# Shaping a minibinder for tRNA 2-thiouridine synthesizing protein D

The target is tRNA 2-thiouridine synthesizing protein D from Gammaproteobacteria: MKYLINVSAPPSSQSSLSALRFCRALLKQEHELLRVFFYGEGVYNANSLLSPPSDENNMEQLWREFAQTHKVELVVCIAAAVRRGLLNEEEAQRYDKPASNIQAPFIVSGLGQLVEASVLADRTMTFS

The starting design is a 64-residue minibinder: DKIYMSFTPKMKDGSEVTIDFENFEQLLEFIEEQKRLLEKEEEAIITKDDLQVFIDWYEENVNN

Modelled complex:
């Protein structure tokens, strides 16, 4: 089955980790993970500057390593990210900002990509 | 223990339903009902392979 995973839960929420665990479980059962879409407060999972204490998960690192291992697309809602101060290099230049804090494999895109993925998906999971 | 998960399966006729899970009890009820329907060859919302994802996820999250 083709799965779409939507995450609006921030890295401070257990629900972000629960979403990652669901992604692992669906790939273990040999389903197709189309992409993971981060929106609302979920965009903070893409923050490369996250620096939690060593006894806490760094959710950006966990999502990044997952996507690198499984070659999964991590898509961040551009509007939600920009308004929250989350920029990749391209967006930092567009807004004349001195730094960026979204890096590969996270990519930015609009809600149109979410709509396209929802048409293709057999199953959609949302973690809030 | 609250969970904040929704599930939107696309049905065979192309229709969609959204199922909200607010806690592990609701998720377990869904798992058991789908298991029953599949074992009896009745019309289930999901496949056996989908069901196994939910079982594996439930067990990991209840134990951790």

The site has two parts. The binder's first strand pairs with a target strand running from Arg123 to Phe127. The binder's second helix lies against a target helix bearing Ser18, Arg21, Phe22, Ala25, Leu26 and Gln29, and also reaches the target's Tyr3 and His31. All structures and binding effects here are computed, not measured.

Each mutant is made from the best design so far and compared with it. Substituted residues are always the binder's, and the residues they contact are the target's.

## 1. Tyr4 and Ser6

We begin with tyrosine 4 to leucine and serine 6 to aspartate. Tyr4, in a loop, rests on Ser128 and shares a backbone hydrogen bond with it. Ser6, in the first strand, pairs with the backbone of Thr126.

With these substitutions, predicted binding is diminished, so the starting design stays. Both new residues preserve the old contacts, which leaves the loss unexplained. Aspartate's low preference for strands may contribute.

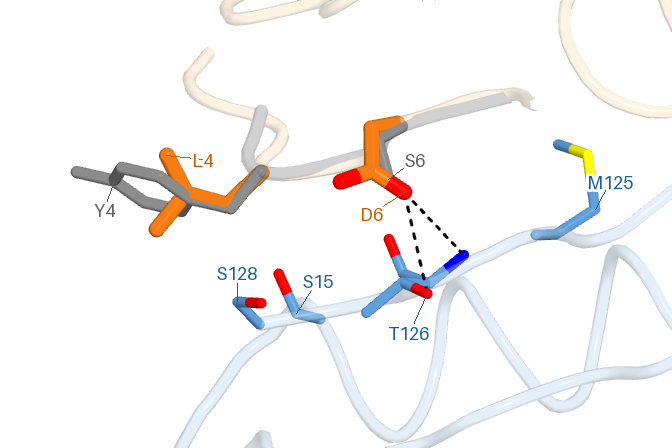
Tyrosine 4 to leucine and serine 6 to aspartate near the target's Thr126 and Ser128, with old side chains gray, new ones orange and target residues blue. Each close-up shows one of several predicted models, with close polar atoms joined by dashes; the description keeps to bonds found in a majority of the models.

## 2. Glu16, Asp50 and Asp56

This mutant combines glutamate 16 to serine, aspartate 50 to glycine and aspartate 56 to histidine. Glu16, in the second strand, grazes Ser118. In the second helix, Asp50 hydrogen-bonds to Tyr3 and forms a salt bridge with Arg123, while Asp56 hydrogen-bonds to Gln29.

The result is predicted to be a far inferior binder and is dropped. Ser16 has no lasting contact, His56 lies against Ala25 and Lys28, and Gly50 only brushes its neighbors. Losing the acid at 50 is a plausible cause, though glycine also destabilizes helices.

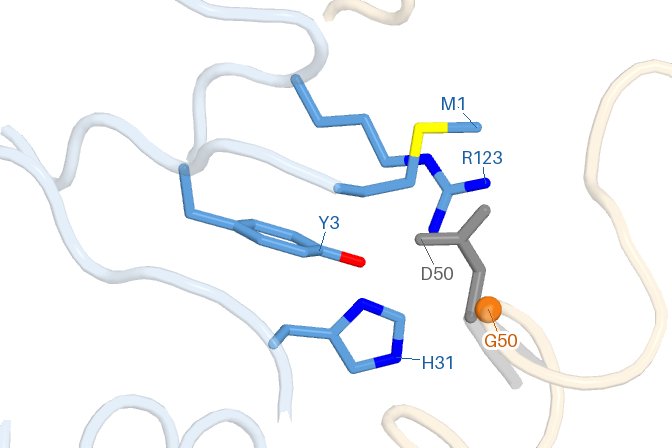
Aspartate 50 to glycine, with the target's Met1, Tyr3, His31 and Arg123.

## 3. Ser6 and Asp50

Next come serine 6 to alanine and aspartate 50 to alanine. Ser6 pairs with Thr126, and Asp50 links Tyr3 and Arg123.

The mutant loses much of its predicted affinity and is set aside. No reliable bound structure emerges. Alanine suits helices and can still make the backbone bond at 6, so suspicion falls on the missing carboxylate.

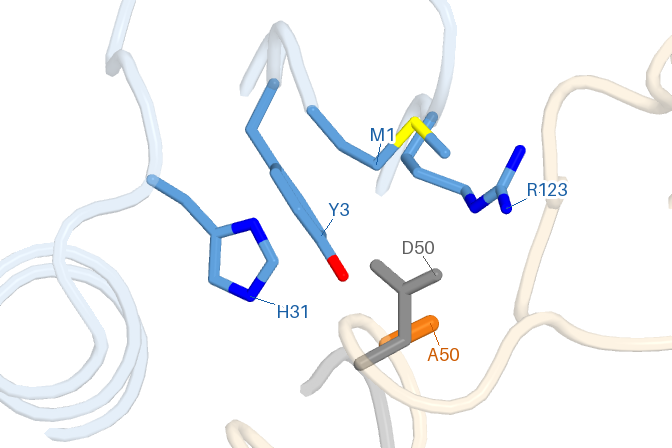
Aspartate 50 to alanine, overlaid on the earlier design's pose, by the target's Tyr3 and Arg123.

## 4. Met5 and Asp49

Here we take methionine 5 to alanine and aspartate 49 to threonine. Met5, in the first strand, packs against Met125 and Phe127. Asp49, in the second helix, hydrogen-bonds through its backbone to His31.

The pair appears beneficial to predicted binding, and this becomes the best design so far. Ala5 still touches Phe127, Thr49 keeps the backbone bond, and the binder's Phe21 and Trp57 now reach Met125. The smaller residue may let these rings settle in, but neither substitution is tested alone.

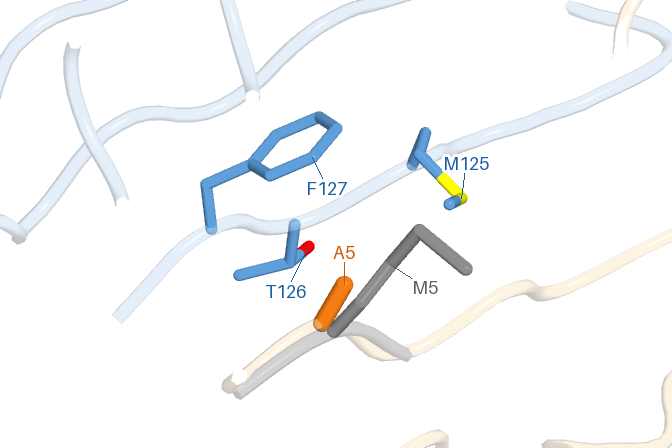
Methionine 5 to alanine, facing the target's Met125, Thr126 and Phe127.

## 5. Ala5, Thr49 and Glu60

The substitutions are alanine 5 to threonine, threonine 49 to serine and glutamate 60 to glutamine. Ala5 touches Phe127, Thr49 bonds to His31, and Glu60, late in the second helix, forms a salt bridge with Arg21.

In their presence, modelled binding is weaker, and none is retained. Thr5 and Ser49 keep their contacts, but neutral Gln60 only leans on Arg21, and the binder's Phe21 leaves Met125. Lost charge pairing or crowding at 5 could be responsible.

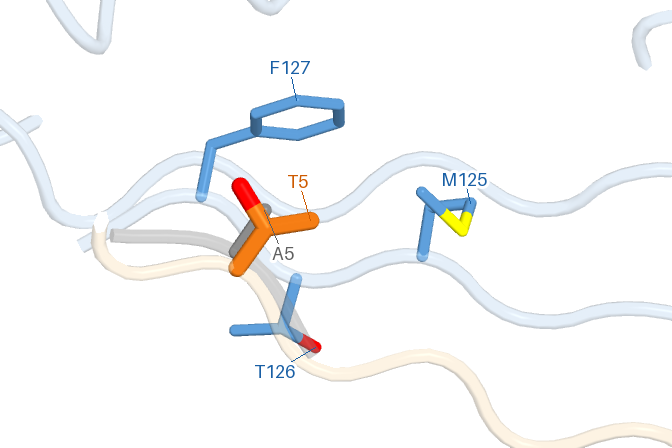
Alanine 5 to threonine, next to the target's Met125, Thr126 and Phe127.

## 6. Tyr4

Consider tyrosine 4 to serine by itself. Tyr4 meets Ser128 through packing and a backbone bond.

With serine installed, we expect a roughly equivalent binder, and the best design so far stays. Ser4 keeps the backbone bond and adds hydrogen bonds to Ser15 and Ser128. The ring seems dispensable, perhaps because polar contacts compensate.

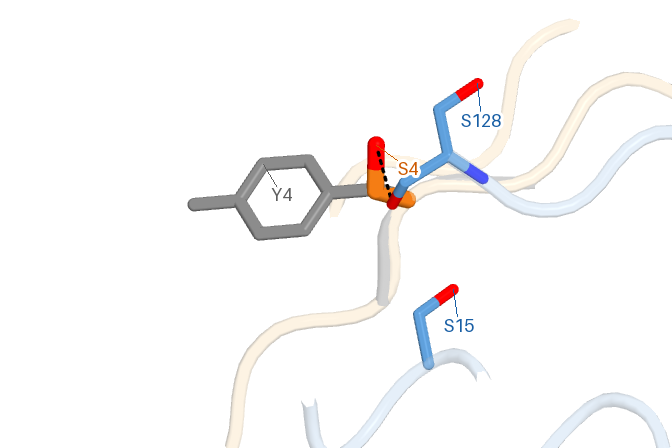
Tyrosine 4 to serine, with the target's Ser15 and Ser128.

## 7. Phe7 and Asp56

This mutant has phenylalanine 7 to valine and aspartate 56 to isoleucine. Phe7 extends from the first strand onto Arg123 and Met125. Asp56 bonds to Gln29 and, in this design, forms a salt bridge with Lys28.

Predicted affinity falls sharply, and the mutant is discarded. Its placement on the target is uncertain. Valine probably cannot cover what the ring does, and isoleucine cannot make the acid's polar bonds. Either could matter.

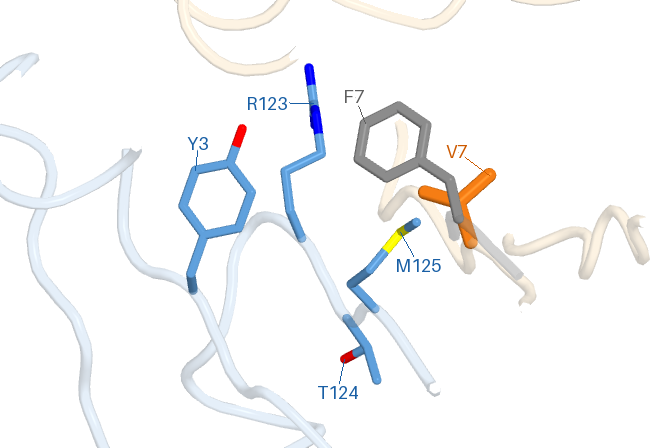
Phenylalanine 7 to valine, among the target's Tyr3, Arg123, Thr124 and Met125.

## 8. Phe21 and Asp50

Now take phenylalanine 21 to asparagine and aspartate 50 to serine. Phe21, in the binder's second strand, touches Met125, while Asp50 holds Tyr3 and Arg123.

The pair appears highly detrimental to computed binding and is not kept. There is no trustworthy pose to inspect. A third uncharged residue at 50 fares badly, although polar asparagine may also disrupt hydrophobic packing.

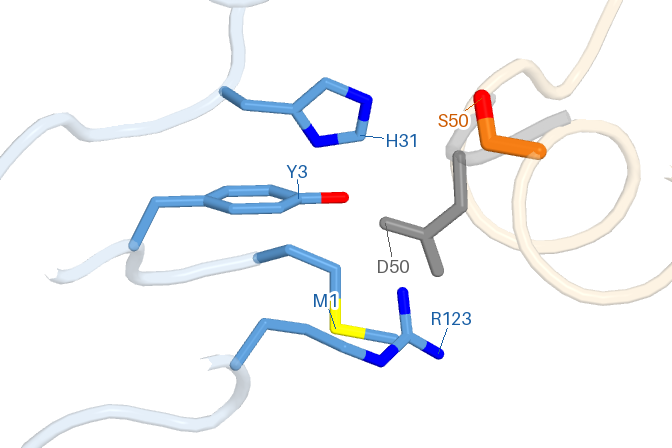
Aspartate 50 to serine, near the target's Met1, Tyr3, His31 and Arg123.

## 9. Ser6, Phe7 and Phe54

Here the substitutions are serine 6 to leucine, phenylalanine 7 to glutamate and phenylalanine 54 to isoleucine. Ser6 pairs with Thr126, Phe7 covers Arg123 and Met125, and Phe54, in the second helix, rests on Phe22 and Met125.

Predicted binding is greatly diminished, so we leave all three behind. The complex cannot be modelled with confidence. Removing two rings and placing a charge beside Met125 probably spoils the hydrophobic center of the interface.

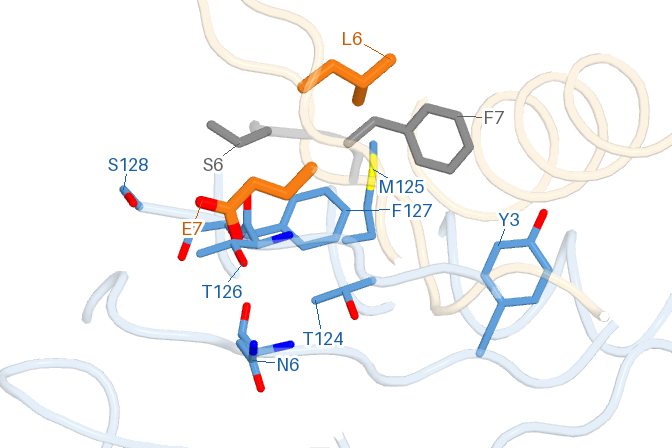
Phenylalanine 7 to glutamate and serine 6 to leucine, overlaid on the earlier design's pose, along the target's Thr124 to Ser128.

## 10. Tyr4, Val53 and Asn61

We next combine tyrosine 4 to leucine, valine 53 to alanine and asparagine 61 to serine. Tyr4 adjoins Ser128. In the second helix, Val53 sits among Phe22, Ala25, Leu26 and Gln29, and Asn61 hydrogen-bonds to Arg21.

This should prove an equivalent binder, and it does not displace the best design so far. Leu4 keeps the backbone bond, Ala53 loses only Phe22, and Ser61 skims Arg21. These small losses seem tolerable, which hints that Asp6 was the liability in mutant 1.

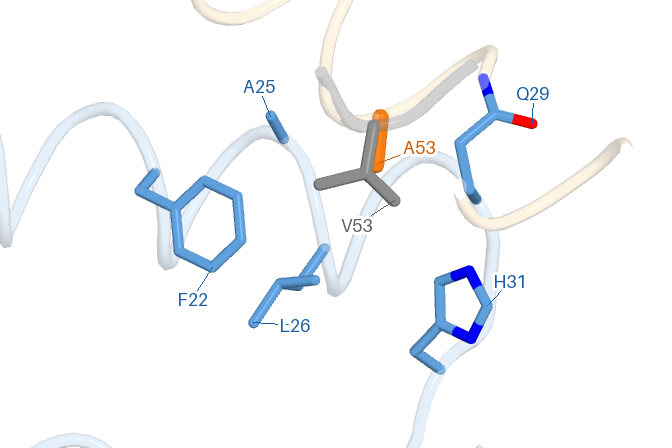
Valine 53 to alanine, amid the target's Phe22, Ala25, Leu26, Gln29 and His31.

## 11. Ile3, Phe21 and Gln52

This mutant carries isoleucine 3 to leucine, phenylalanine 21 to tyrosine and glutamine 52 to leucine. Ile3, in a loop, has no stable contact. Phe21 touches Met125, and Gln52, in the second helix, lies against Gln29.

It loses a great deal of predicted affinity and is dropped. Leu3 stays clear of the target and Leu52 still meets Gln29, but the binder's Tyr21 and Phe54 both lose Met125. The added hydroxyl may fit poorly in nonpolar surroundings.

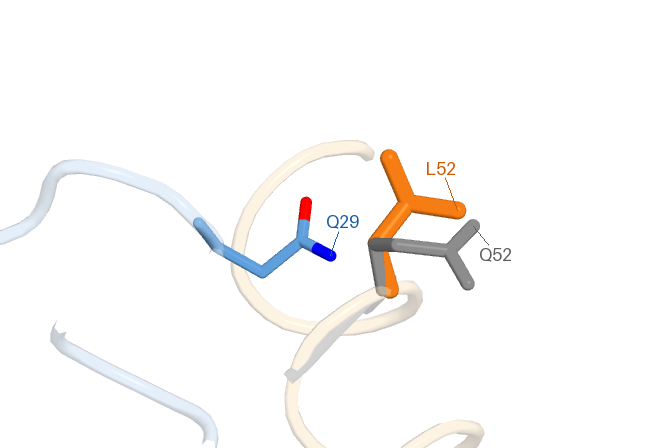
Glutamine 52 to leucine, beside the target's Gln29.

## 12. Tyr4 and Glu60

Consider tyrosine 4 to valine with glutamate 60 to lysine. Tyr4 contacts Ser128, and Glu60 pairs its charge with Arg21.

The combination appears detrimental to modelled binding and is set aside. Val4 preserves both contacts. Lys60 still touches Arg21, but the salt bridge is gone, as is the bond from the binder's Asn61. Together with mutant 5, this suggests a preference for negative charge at 60.

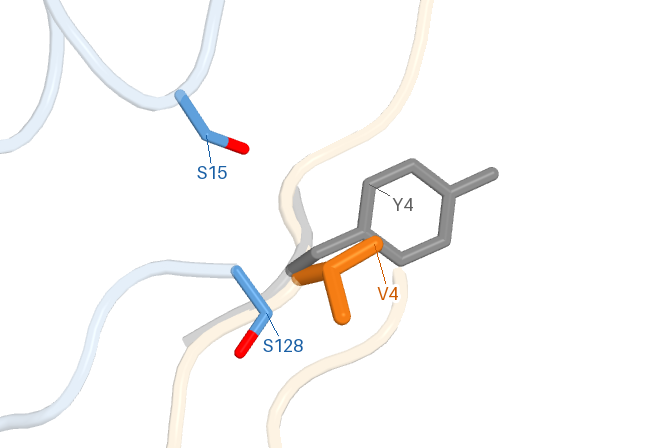
Tyrosine 4 to valine, by the target's Ser15 and Ser128.

## 13. Ile3, Val53 and Trp57

The substitutions are isoleucine 3 to arginine, valine 53 to phenylalanine and tryptophan 57 to phenylalanine. Ile3 is free of the target, and Val53 nestles against its helix. Trp57, a turn further along, hydrogen-bonds to the backbone of Ser18 and packs against Arg21, Phe22, Met125 and Phe127.

In their presence, computed binding is much weaker, and none is carried forward. Arg3 bonds to Ser128, and Phe53 additionally reaches Tyr3 and His31. Phe57, however, lacks the indole NH and loses the Ser18 bond, along with Met125 and Phe127. The binder's Glu60 also loses its salt bridge. Bulk at 53 may displace the helix, so touching more residues need not mean a better fit.

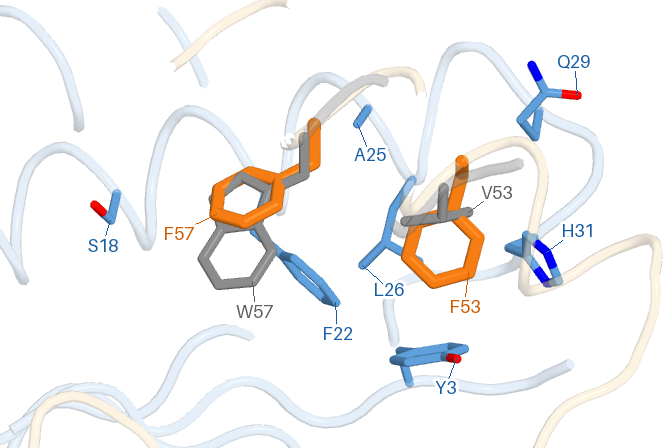
Valine 53 to phenylalanine and tryptophan 57 to phenylalanine, against the target's Ser18, Phe22, Ala25, Leu26 and Gln29.

## 14. Thr49 and Val53

Next are threonine 49 to serine and valine 53 to proline. Thr49 bonds to His31, and Val53 packs between Phe22 and Gln29.

With these installed, we expect a far inferior binder, and the best design so far stands. Ser49 keeps its bond and Pro53 trades Phe22 for His31. Elsewhere, the binder's Ala5 leaves Phe127 and its Phe21 leaves Met125. Proline lacks a backbone NH and probably distorts the helix.

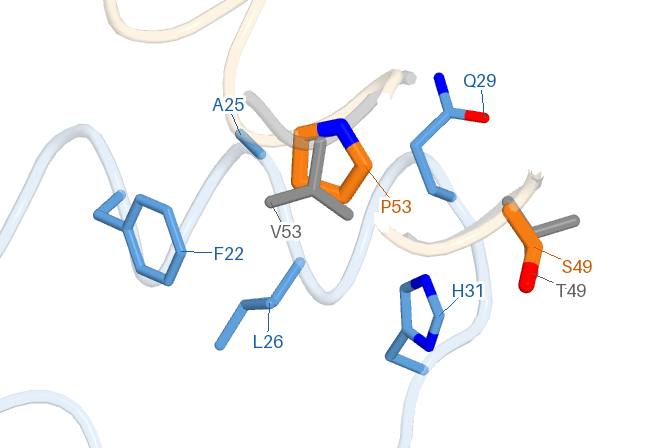
Valine 53 to proline and threonine 49 to serine, near the target's Phe22, Ala25, Leu26, Gln29 and His31.

## 15. Asp50

Take aspartate 50 to glutamate alone. Asp50 hydrogen-bonds to Tyr3 and forms a salt bridge with Arg123.

The mutant gains predicted affinity and becomes the best design so far. Glu50 keeps both interactions and also packs against Met1 and Tyr3. The binder's Phe7 now touches Tyr3 and its Ile45 backbone bonds to Arg123, although its Phe54 leaves Met125. The extra methylene seems to improve the fit while preserving the charge.

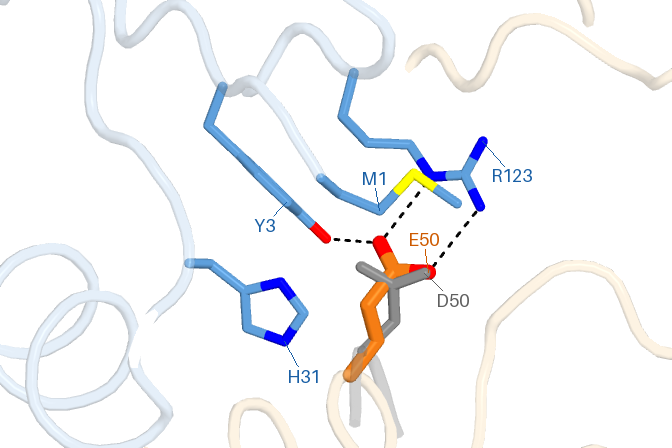
Aspartate 50 to glutamate, with the target's Met1, Tyr3, His31 and Arg123.

## 16. Thr8, Pro9 and Asn61

This mutant joins threonine 8 to leucine, proline 9 to alanine and asparagine 61 to serine. In the first strand, Thr8 pairs with the backbone of Thr124 and Pro9 rests on Arg123. Asn61 hydrogen-bonds to Ser18 and Arg21.

The set appears beneficial to predicted binding and is kept. Leu8 adds packing on Thr124 to the backbone bond, Ala9 still touches Arg123, and Ser61 gives up both bonds. Extra nonpolar contact or a strand relieved of proline could explain the gain, but we cannot separate them.

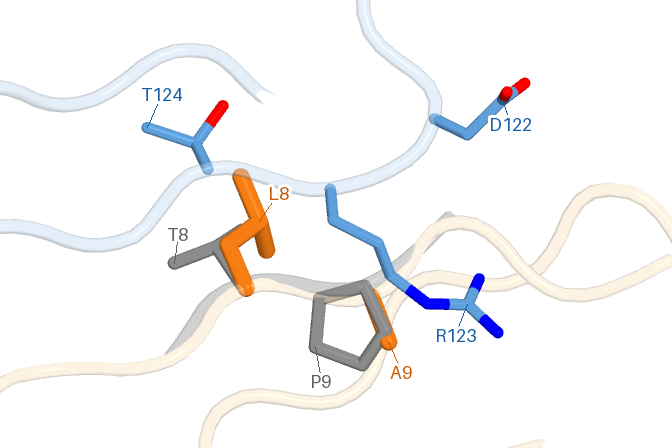
Threonine 8 to leucine and proline 9 to alanine, along the target's Asp122, Arg123 and Thr124.

## What this target wants

Mutant 16 is the best design overall: DKIYASFLAKMKDGSEVTIDFENFEQLLEFIEEQKRLLEKEEEAIITKTELQVFIDWYEESVNN

It carries Ala5, Leu8, Ala9, Thr49, Glu50 and Ser61. Its interface is modelled with confidence, and it is predicted to bind far better than the starting design.

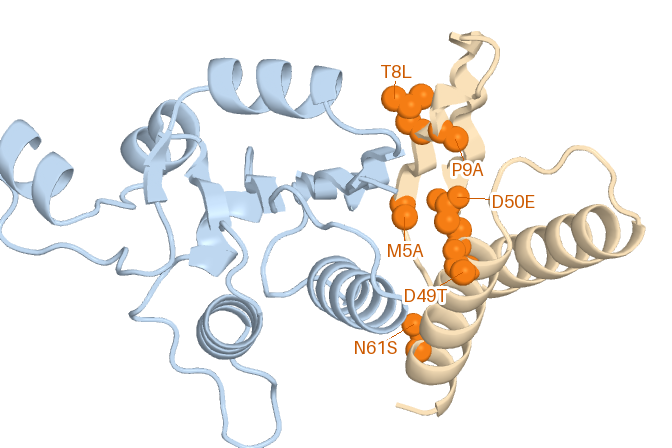
The final complex, with the target pale blue, the binder pale orange and side chains that differ from the start as orange spheres.

The predictions favor a binder strand that pairs, through positions 4, 6, 8 and 10, with the target's Ser128, Thr126, Thr124 and Asp122. Along it, they favor alanine at 5 and 9, phenylalanine at 7 and leucine at 8. The binder's Phe7, Phe21 and Trp57 gather around the target's Met125, while its Phe54 covers the target's Phe22.

On the binder's helix, the clearest preference is an acid at 50, preferably glutamate, facing the target's Tyr3 and Arg123. The predictions also favor a small nonpolar residue at 53, tryptophan at 57, aspartate at 56 and glutamate at 60, although the final model shows Glu60 only packing against the target's Arg21. Binder positions 4 and 61 seem permissive.

The changes to avoid are removing the charge at 50 or 60, replacing the interface rings, and putting proline or a bulky ring at 53. These cautions remain inferences, since each comes from mutants with several substitutions.